The target is a bacterial 8-oxo-dGTP diphosphatase, with this sequence: MILYSLMKEVAAAIILDDEKRILLARRKTGEVLAGYWEFPGGKIEDGETPQQCIERELFEELNVKSVGKKILGEIIYHYNRNKIKLIGVLTDLIDKNFLLTVHDKILWVSSTKVLNYNLAPADVVLFQKIRRYIKNV

The starting binder is a nanobody of 113 residues: QVQLQESGGGLVQAGGSLRLSCAASGNTFSDLNMGWYRQAPGKEREFVAAIDSDGRTNYADSVKGRFTISRDNAKNTVYLQMNSLKPEDTAVYYCASVANEYWGQGTQVTVSS

The two are predicted to dock like this:
Amino acid sequence: MILYSLMKEVAAAIILDDEKRILLARRKTGEVLAGYWEFPGGKIEDGETPQQCIERELFEELNVKSVGKKILGEIIYHYNRNKIKLIGVLTDLIDKNFLLTVHDKILWVSSTKVLNYNLAPADVVLFQKIRRYIKNV
Amino acid sequence: QVQLQESGGGLVQAGGSLRLSCAASGNTFSDLNMGWYRQAPGKEREFVAAIDSDGRTNYADSVKGRFTISRDNAKNTVYLQMNSLKPEDTAVYYCASVANEYWGQGTQVTVSS
Repeated sequence: MILYSLMKEVAAAIILDDEKRILLARRKTGEVLAGYWEFPGGKIEDGETPQQCIERELFEELNVKSVGKKILGEIIYHYNRNKIKLIGVLTDLIDKNFLLTVHDKILWVSSTKVLNYNLAPADVVLFQKIRRYIKNV
Repeated sequence: QVQLQESGGGLVQAGGSLRLSCAASGNTFSDLNMGWYRQAPGKEREFVAAIDSDGRTNYADSVKGRFTISRDNAKNTVYLQMNSLKPEDTAVYYCASVANEYWGQGTQVTVSS
């Protein structure tokens, strides 16, 4: 029963532009994983779908409206005695007028260059799992 | 390109109020999401508040309930009403837009005890 609270479920937004580049965001100094790039997202709250989580998190973190679409895949990432479930959600932006809160930079990057960036470790594993599905979307 | 100019900063006693303005130049102001950020000496710039083109607002926890962001699209201006000011609100306040690529020069707010 209480064990459910020990594993975080986290949604990550996989956002493509018209050129099929992927949005990455770099966490700023003073935040957890400062300096790492990530797919923006956050912890899924009780009663949220992963899509609802992404829509809420992109408004909170990037001040943009979005629509969460299909789940591309998920991974479980282990560190020490903890683990997280990271769920990749294909996401459309309604607007692109970003205002950053916990990030200091965003970039649209080619899918072939995503791993050239210093991604958060769980995001590396997620991307490796889902990258083939990104070509089909 | 967008140019942003802040005004309305100054010295105020703790518990007081101040209203900042940010005038934007450009024909597309009504389409922009606008934000306020602040930077205290020796600290990194931090998010304060944002307002989107539909008028929806987002606030940092440290200012929620005390600060109000608003916009007047006819005047190409965004405002920050700051109430119940505290010494820790002392900072240079900046307005920003478009992936934080456009910034004003900043206006100093100093809150004395």

The site spans the target's helix residues F59 and E60, the strand residue I106, and loops containing K28, T29, N63 to K65, D95 and N97 to T101. Numbering runs sequentially along each chain and follows no antibody scheme. All the structures and outcomes here are computed predictions, and none comes from an experiment. Each mutant is compared with the parent sequence, meaning the best design so far, and every change is to the nanobody.

The first mutant pairs L32F with N33G in CDR1, and the modelled interaction gets much weaker. In the parent, the binder's L32 only grazes the target's N97. Its neighbor N33 hydrogen bonds to the target's D95 side chain and the backbone of N63 and N97, while resting against N97 and L99. Glycine has no side chain to do this, a likely reason the mutant finds no reliable pose, though L32F may contribute.

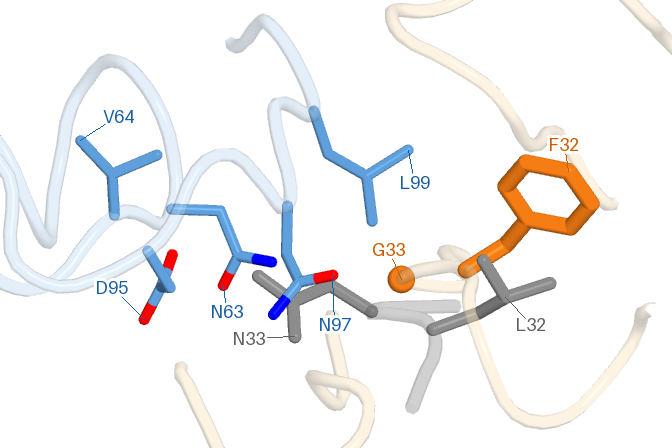
N33G and L32F near the target's N63, D95, N97 and L99, with old side chains in gray, new ones in orange and target residues in blue. Here and below, any dashes link polar atoms that lie close in one sampled model; the text counts only contacts that most of the models share.

With R56S in CDR2 and S97P in CDR3, the nanobody is predicted to bind far more weakly. Its R56 lies against the target's F59, and its S97 just brushes L99. Serine offers an aromatic ring little surface, and proline restricts the backbone. Either could matter, but the mutant cannot be placed with confidence, so the cause stays open.

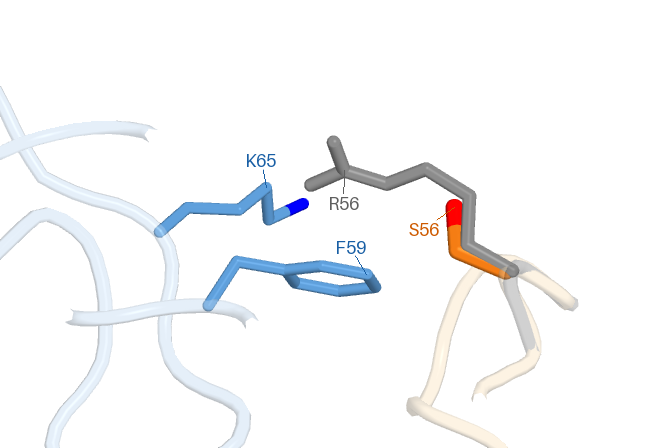
R56S, laid onto the earlier design's pose, beside the target's F59 and K65.

R56L and S97Y alter the same positions, and the modelled interaction gets stronger. Leucine keeps the packing against the target's F59, tyrosine is as marginal to the target's L99 as serine was, and the binder's A50 now packs against the target's N63. Leucine plausibly suits F59 because it covers the ring without bringing a positive charge near the target's K65, although the two changes are not tested apart. Both enter the parent sequence.

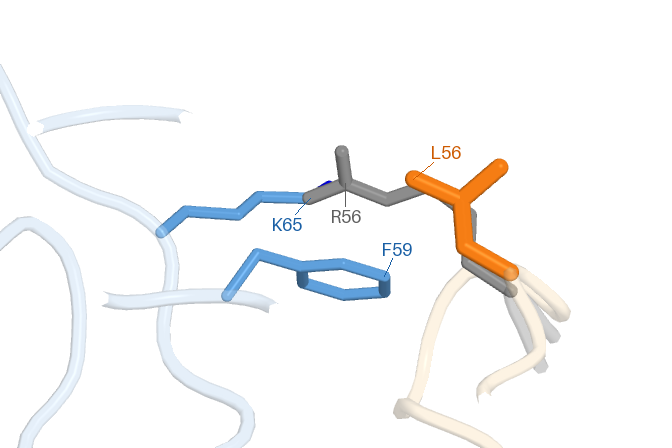
R56L beside the target's F59 and K65.

V98A, alone in CDR3, gives a design predicted to bind more tightly. Valine skims the target's F98 and L99, and alanine skims only F98, so no new contact explains the gain. Perhaps the smaller side chain lets the loop settle more easily beside the binder's A99, which pairs backbone to backbone with the target's F98. The change is carried forward.

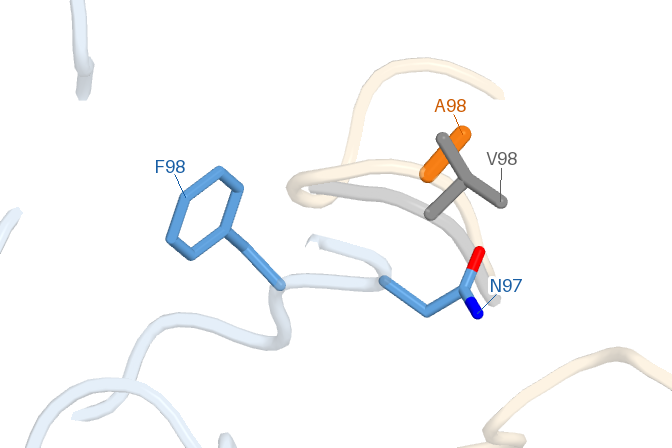
V98A near the target's N97 and F98.

Combining N58T in CDR2 with Y97H in CDR3 makes the modelled interaction far weaker. The binder's N58 packs against the target's F59 and hydrogen bonds to the E60 backbone and to N63, whereas its Y97 hardly reaches L99. No dependable pose emerges for the mutant. Losing the asparagine's amide is the more obvious suspect, but this pair cannot establish that.

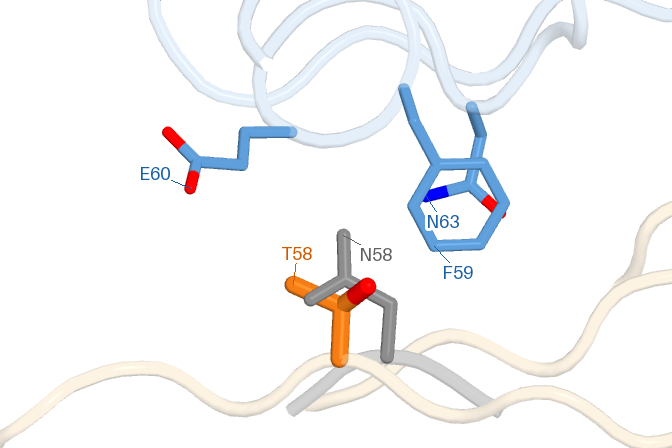
N58T among the target's F59, E60 and N63.

Next come D54M and N58L, both in CDR2, and predicted binding falls sharply. The binder's D54 forms a salt bridge with the target's K65, while methionine holds no lasting contact. Leucine at 58 still packs, against the target's F59 and E60, but cannot make the asparagine's hydrogen bonds. Both changes trade polar partners for hydrocarbon-rich side chains, and either may account for the loss.

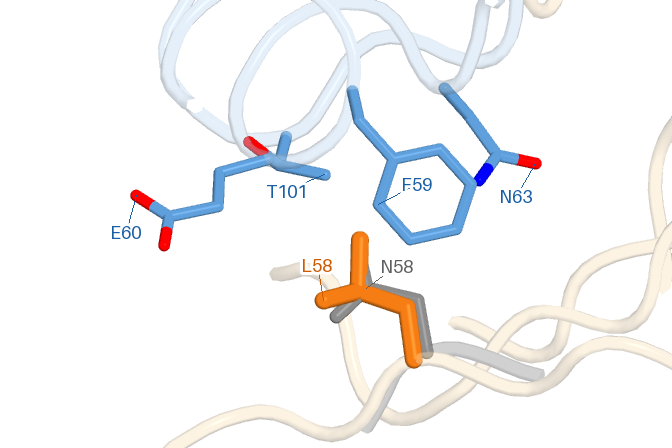
N58L with the target's F59, E60, N63 and T101.

The CDR2 mutant carrying A50S and D54G is predicted to bind more weakly. Serine turns the alanine's packing against the target's N63 into a hydrogen bond, and glycine gives up the salt bridge to the target's K65. The new bond may be too little to repay the lost charge pair, or the serine may itself be a poor fit.

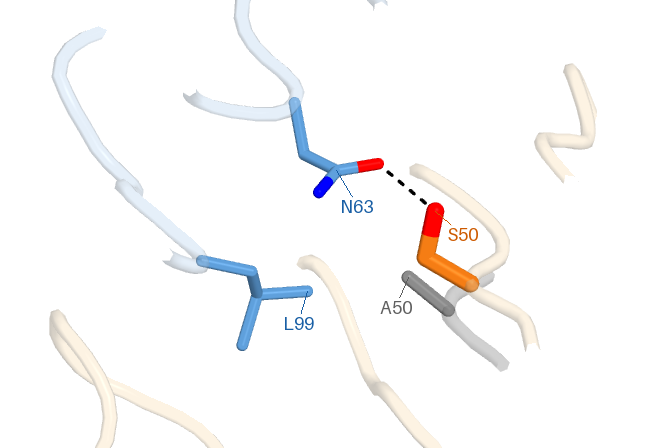
A50S near the target's N63 and L99.

With M34I in CDR1 and A50G in CDR2, the modelled interaction strengthens. Isoleucine, like methionine, only grazes the target's L99. Glycine gives up the alanine's packing and sits lightly by the target's N63 and L99, while the binder's A99 gains packing against the target's F98. Removing a methyl group may let the surfaces seat better, though the isoleucine could share the credit. The parent sequence takes on both.

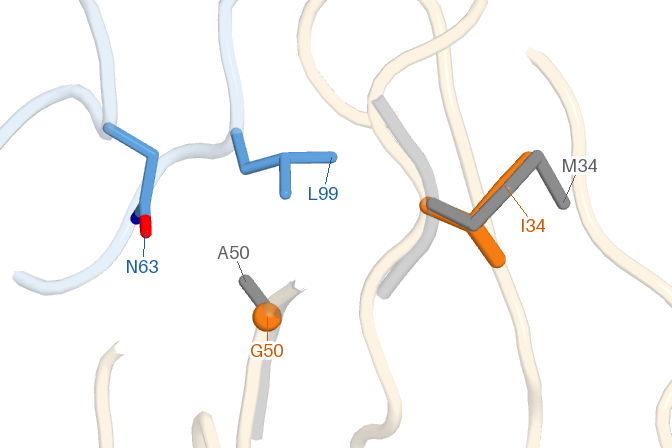
A50G and M34I near the target's N63 and L99.

N58T now appears by itself, and the nanobody is predicted to bind much more weakly. Threonine still packs against the target's F59 and hydrogen bonds to N63, but the asparagine's bonds to the backbone of F59 and E60 disappear. The binder's F47 also loses its packing against N63. This suggests that being polar is not enough at 58, and that the amide's reach to the target backbone matters.

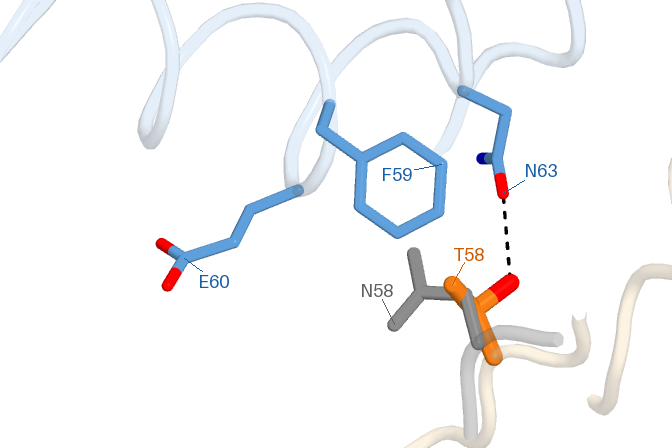
N58T beside the target's F59, E60 and N63.

Putting N33W and I34V into CDR1 greatly weakens the modelled interaction. The binder's I34 is only a fringe contact for the target's L99, but N33 sits in a web of hydrogen bonds with the target's N63, D95 and N97. Tryptophan is probably too bulky for that space and cannot reproduce the amide's bonding. The mutant has no convincing pose in which to check this.

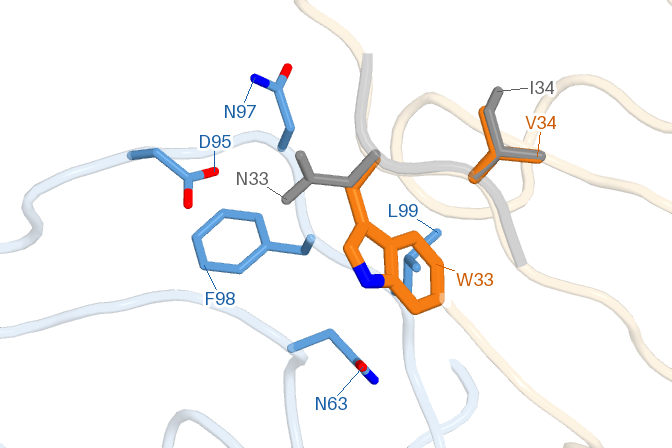
N33W and I34V, laid onto the earlier design's pose, near the target's N63, D95, N97, F98 and L99.

N33L on its own is also predicted to bind far more weakly. Leucine is close to asparagine in size and packs against the target's N63, N97, F98 and L99, yet the hydrogen bonds at this position vanish. Other binder residues suffer too: D31 loses its bond to the target's N97, N58 its bond to the E60 backbone, and A99 its packing against F98. The amide seems to hold the wider interface in register, as packing alone does not.

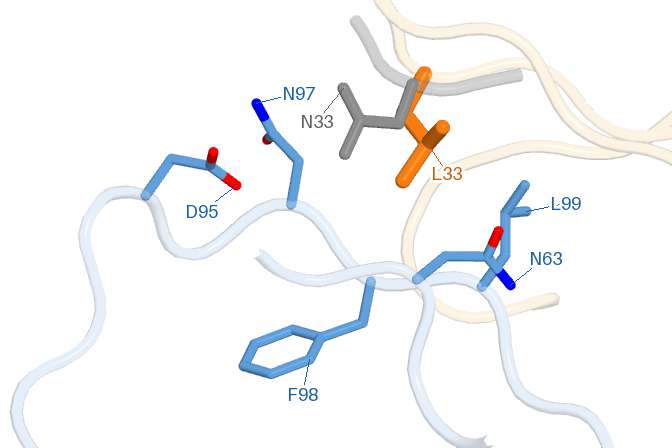
N33L among the target's N63, D95, N97, F98 and L99.

After the single CDR2 change G50H, the modelled interaction is much weaker. Where glycine scarcely meets the target, histidine hydrogen bonds to the target's N63 and the backbone of F59 and E60, and packs against F59, N63 and L99. The binder's N33, D52 and N58 gain some packing as well. However, N33 loses its bond to the target's D95, N58 its bond to the F59 backbone, and F47 its contact with N63. The ring appears to make its contacts by displacing more valuable ones.

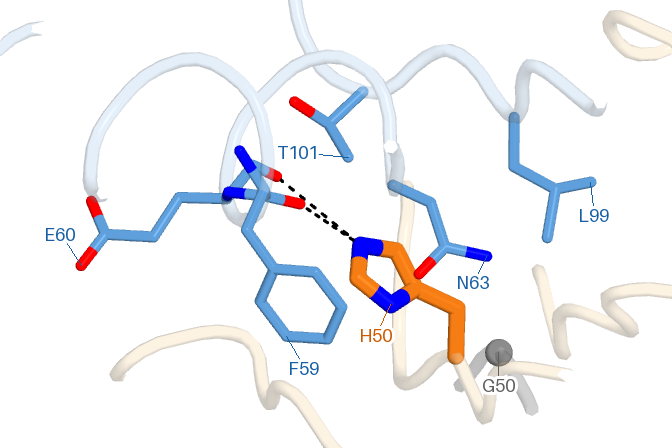
G50H among the target's F59, E60, N63, L99 and T101.

D31S, in CDR1, leaves predicted binding essentially unchanged. Aspartate and serine both hydrogen bond to the target's N97 through their own backbone, which probably explains why the swap matters so little. The parent sequence keeps its aspartate.

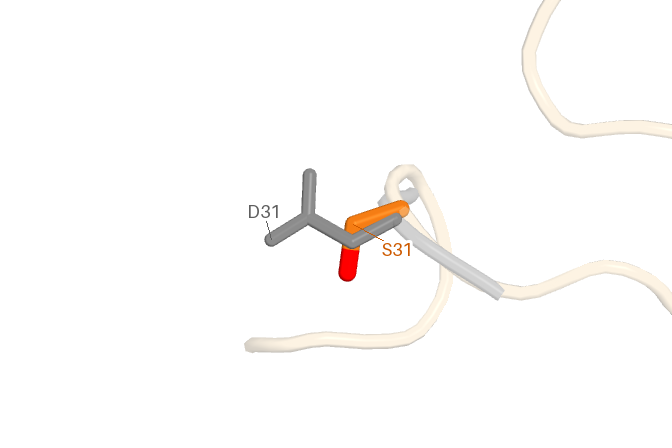
D31S, with no target residue close enough to be drawn.

Pairing L56R in CDR2 with A98L in CDR3 makes the modelled interaction weaker. Arginine packs against the target's F59, as leucine does. At 98, the alanine's light touch on the target's F98 gives way to leucine packing against N97, while the binder's F47 and A99 lose their packing against N63 and F98 respectively. That fits the earlier preference for a small residue at 98, though the returning arginine may also cost something.

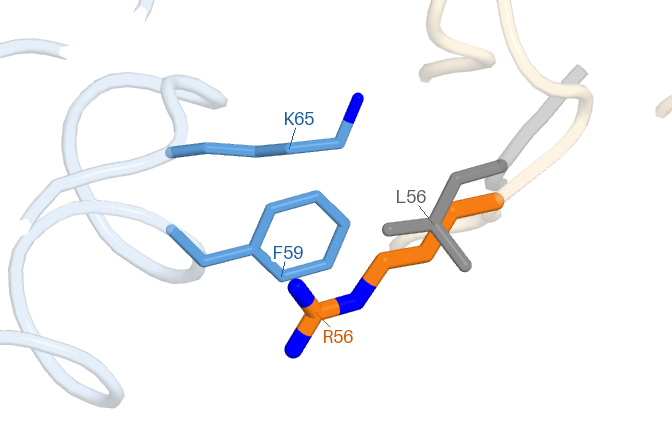
L56R beside the target's F59 and K65.

The mutant with G50E in CDR2 and N100D in CDR3 is predicted to bind far more weakly, and its pose is uncertain. Glutamate brings bulk and charge to the spot where glycine lies by the target's N63 and L99. The binder's N100 packs against the target's L100 and hydrogen bonds to its backbone, and aspartate lacks the amide's ability to donate such a bond. Either new charge could be costly to bury.

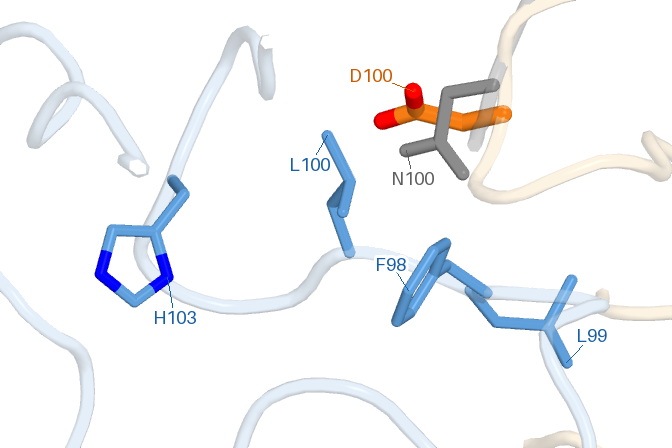
N100D, laid onto the earlier design's pose, near the target's F98, L99, L100 and H103.

G35L in CDR1 and T57S in CDR2 together bring a steep drop in predicted binding. The binder's G35 and T57 make only glancing contact with the target's L99 and F59 respectively, so lost contacts explain little. Leucine may crowd L99 where glycine leaves room, but without a trustworthy pose that remains a guess.

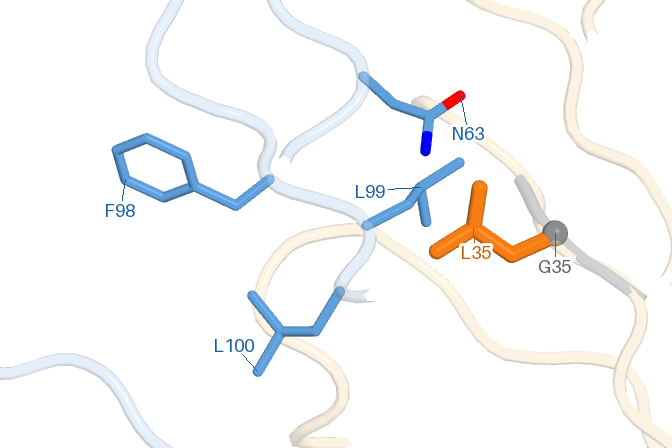
G35L, laid onto the earlier design's pose, near the target's N63, F98, L99 and L100.

With D31N in CDR1 and D52G in CDR2, the nanobody is predicted to bind more tightly. Asparagine preserves the backbone hydrogen bond to the target's N97. Glycine surrenders the salt bridge that D52 makes with the target's K65 and has no stable contact of its own, so the contacts do not explain the gain. The binder's D54 still pairs with K65, which may make a second acid there dispensable. Both changes are kept, and neither can be credited alone.

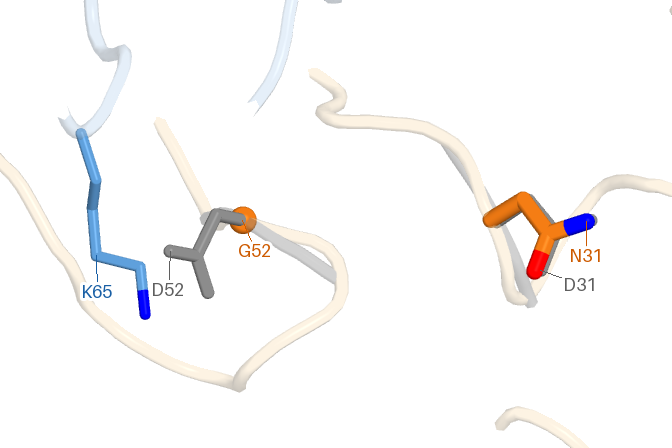
D31N and D52G, with the target's K65.

That mutant is the best design overall. It carries D31N, M34I, A50G, D52G, R56L, S97Y and V98A, has a confidently modelled interface, and is predicted to bind much more tightly than the starting nanobody.

Its sequence is: QVQLQESGGGLVQAGGSLRLSCAASGNTFSNLNIGWYRQAPGKEREFVAGIGSDGLTNYADSVKGRFTISRDNAKNTVYLQMNSLKPEDTAVYYCAYAANEYWGQGTQVTVSS

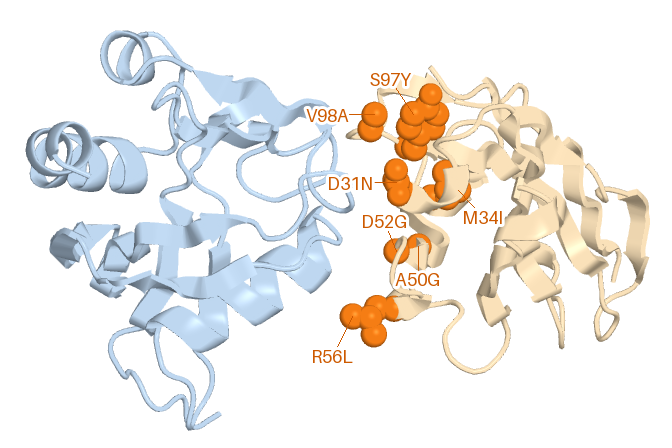
The final complex, with the target in pale blue, the binder in pale orange and side chains that differ from the start as orange spheres.

Against this target, the predictions most clearly favor asparagine at binder positions 33 and 58. N33 ties together the target's N63, D95 and N97, and N58 reaches N63 and the backbone of F59 and E60. With less certainty, since these changes come in pairs, they favor an aspartate at 54 for the target's K65, a leucine at 56 over F59, and an asparagine at 100 against L100. Position 31 works through its backbone and accepts several small polar residues.

The final model also relies on contacts that no mutant tests directly. The binder's A99 pairs with the backbone of the target's F98 and packs against F98, L100 and I106. In the framework, Y37 hydrogen bonds to the target's L100 backbone, F47 rests against N63 and T101, E44 lies against T29, and the backbone of R45 bonds to K28.

Around these contacts, the predictions favor leaving room, with alanine at binder position 98, glycine at 50 and probably glycine at 35. The things to avoid are bulk at those positions and any replacement of the amides at 33 and 58. Even a side chain that touches more of the target can weaken predicted binding when it disturbs the hydrogen bonds already in place.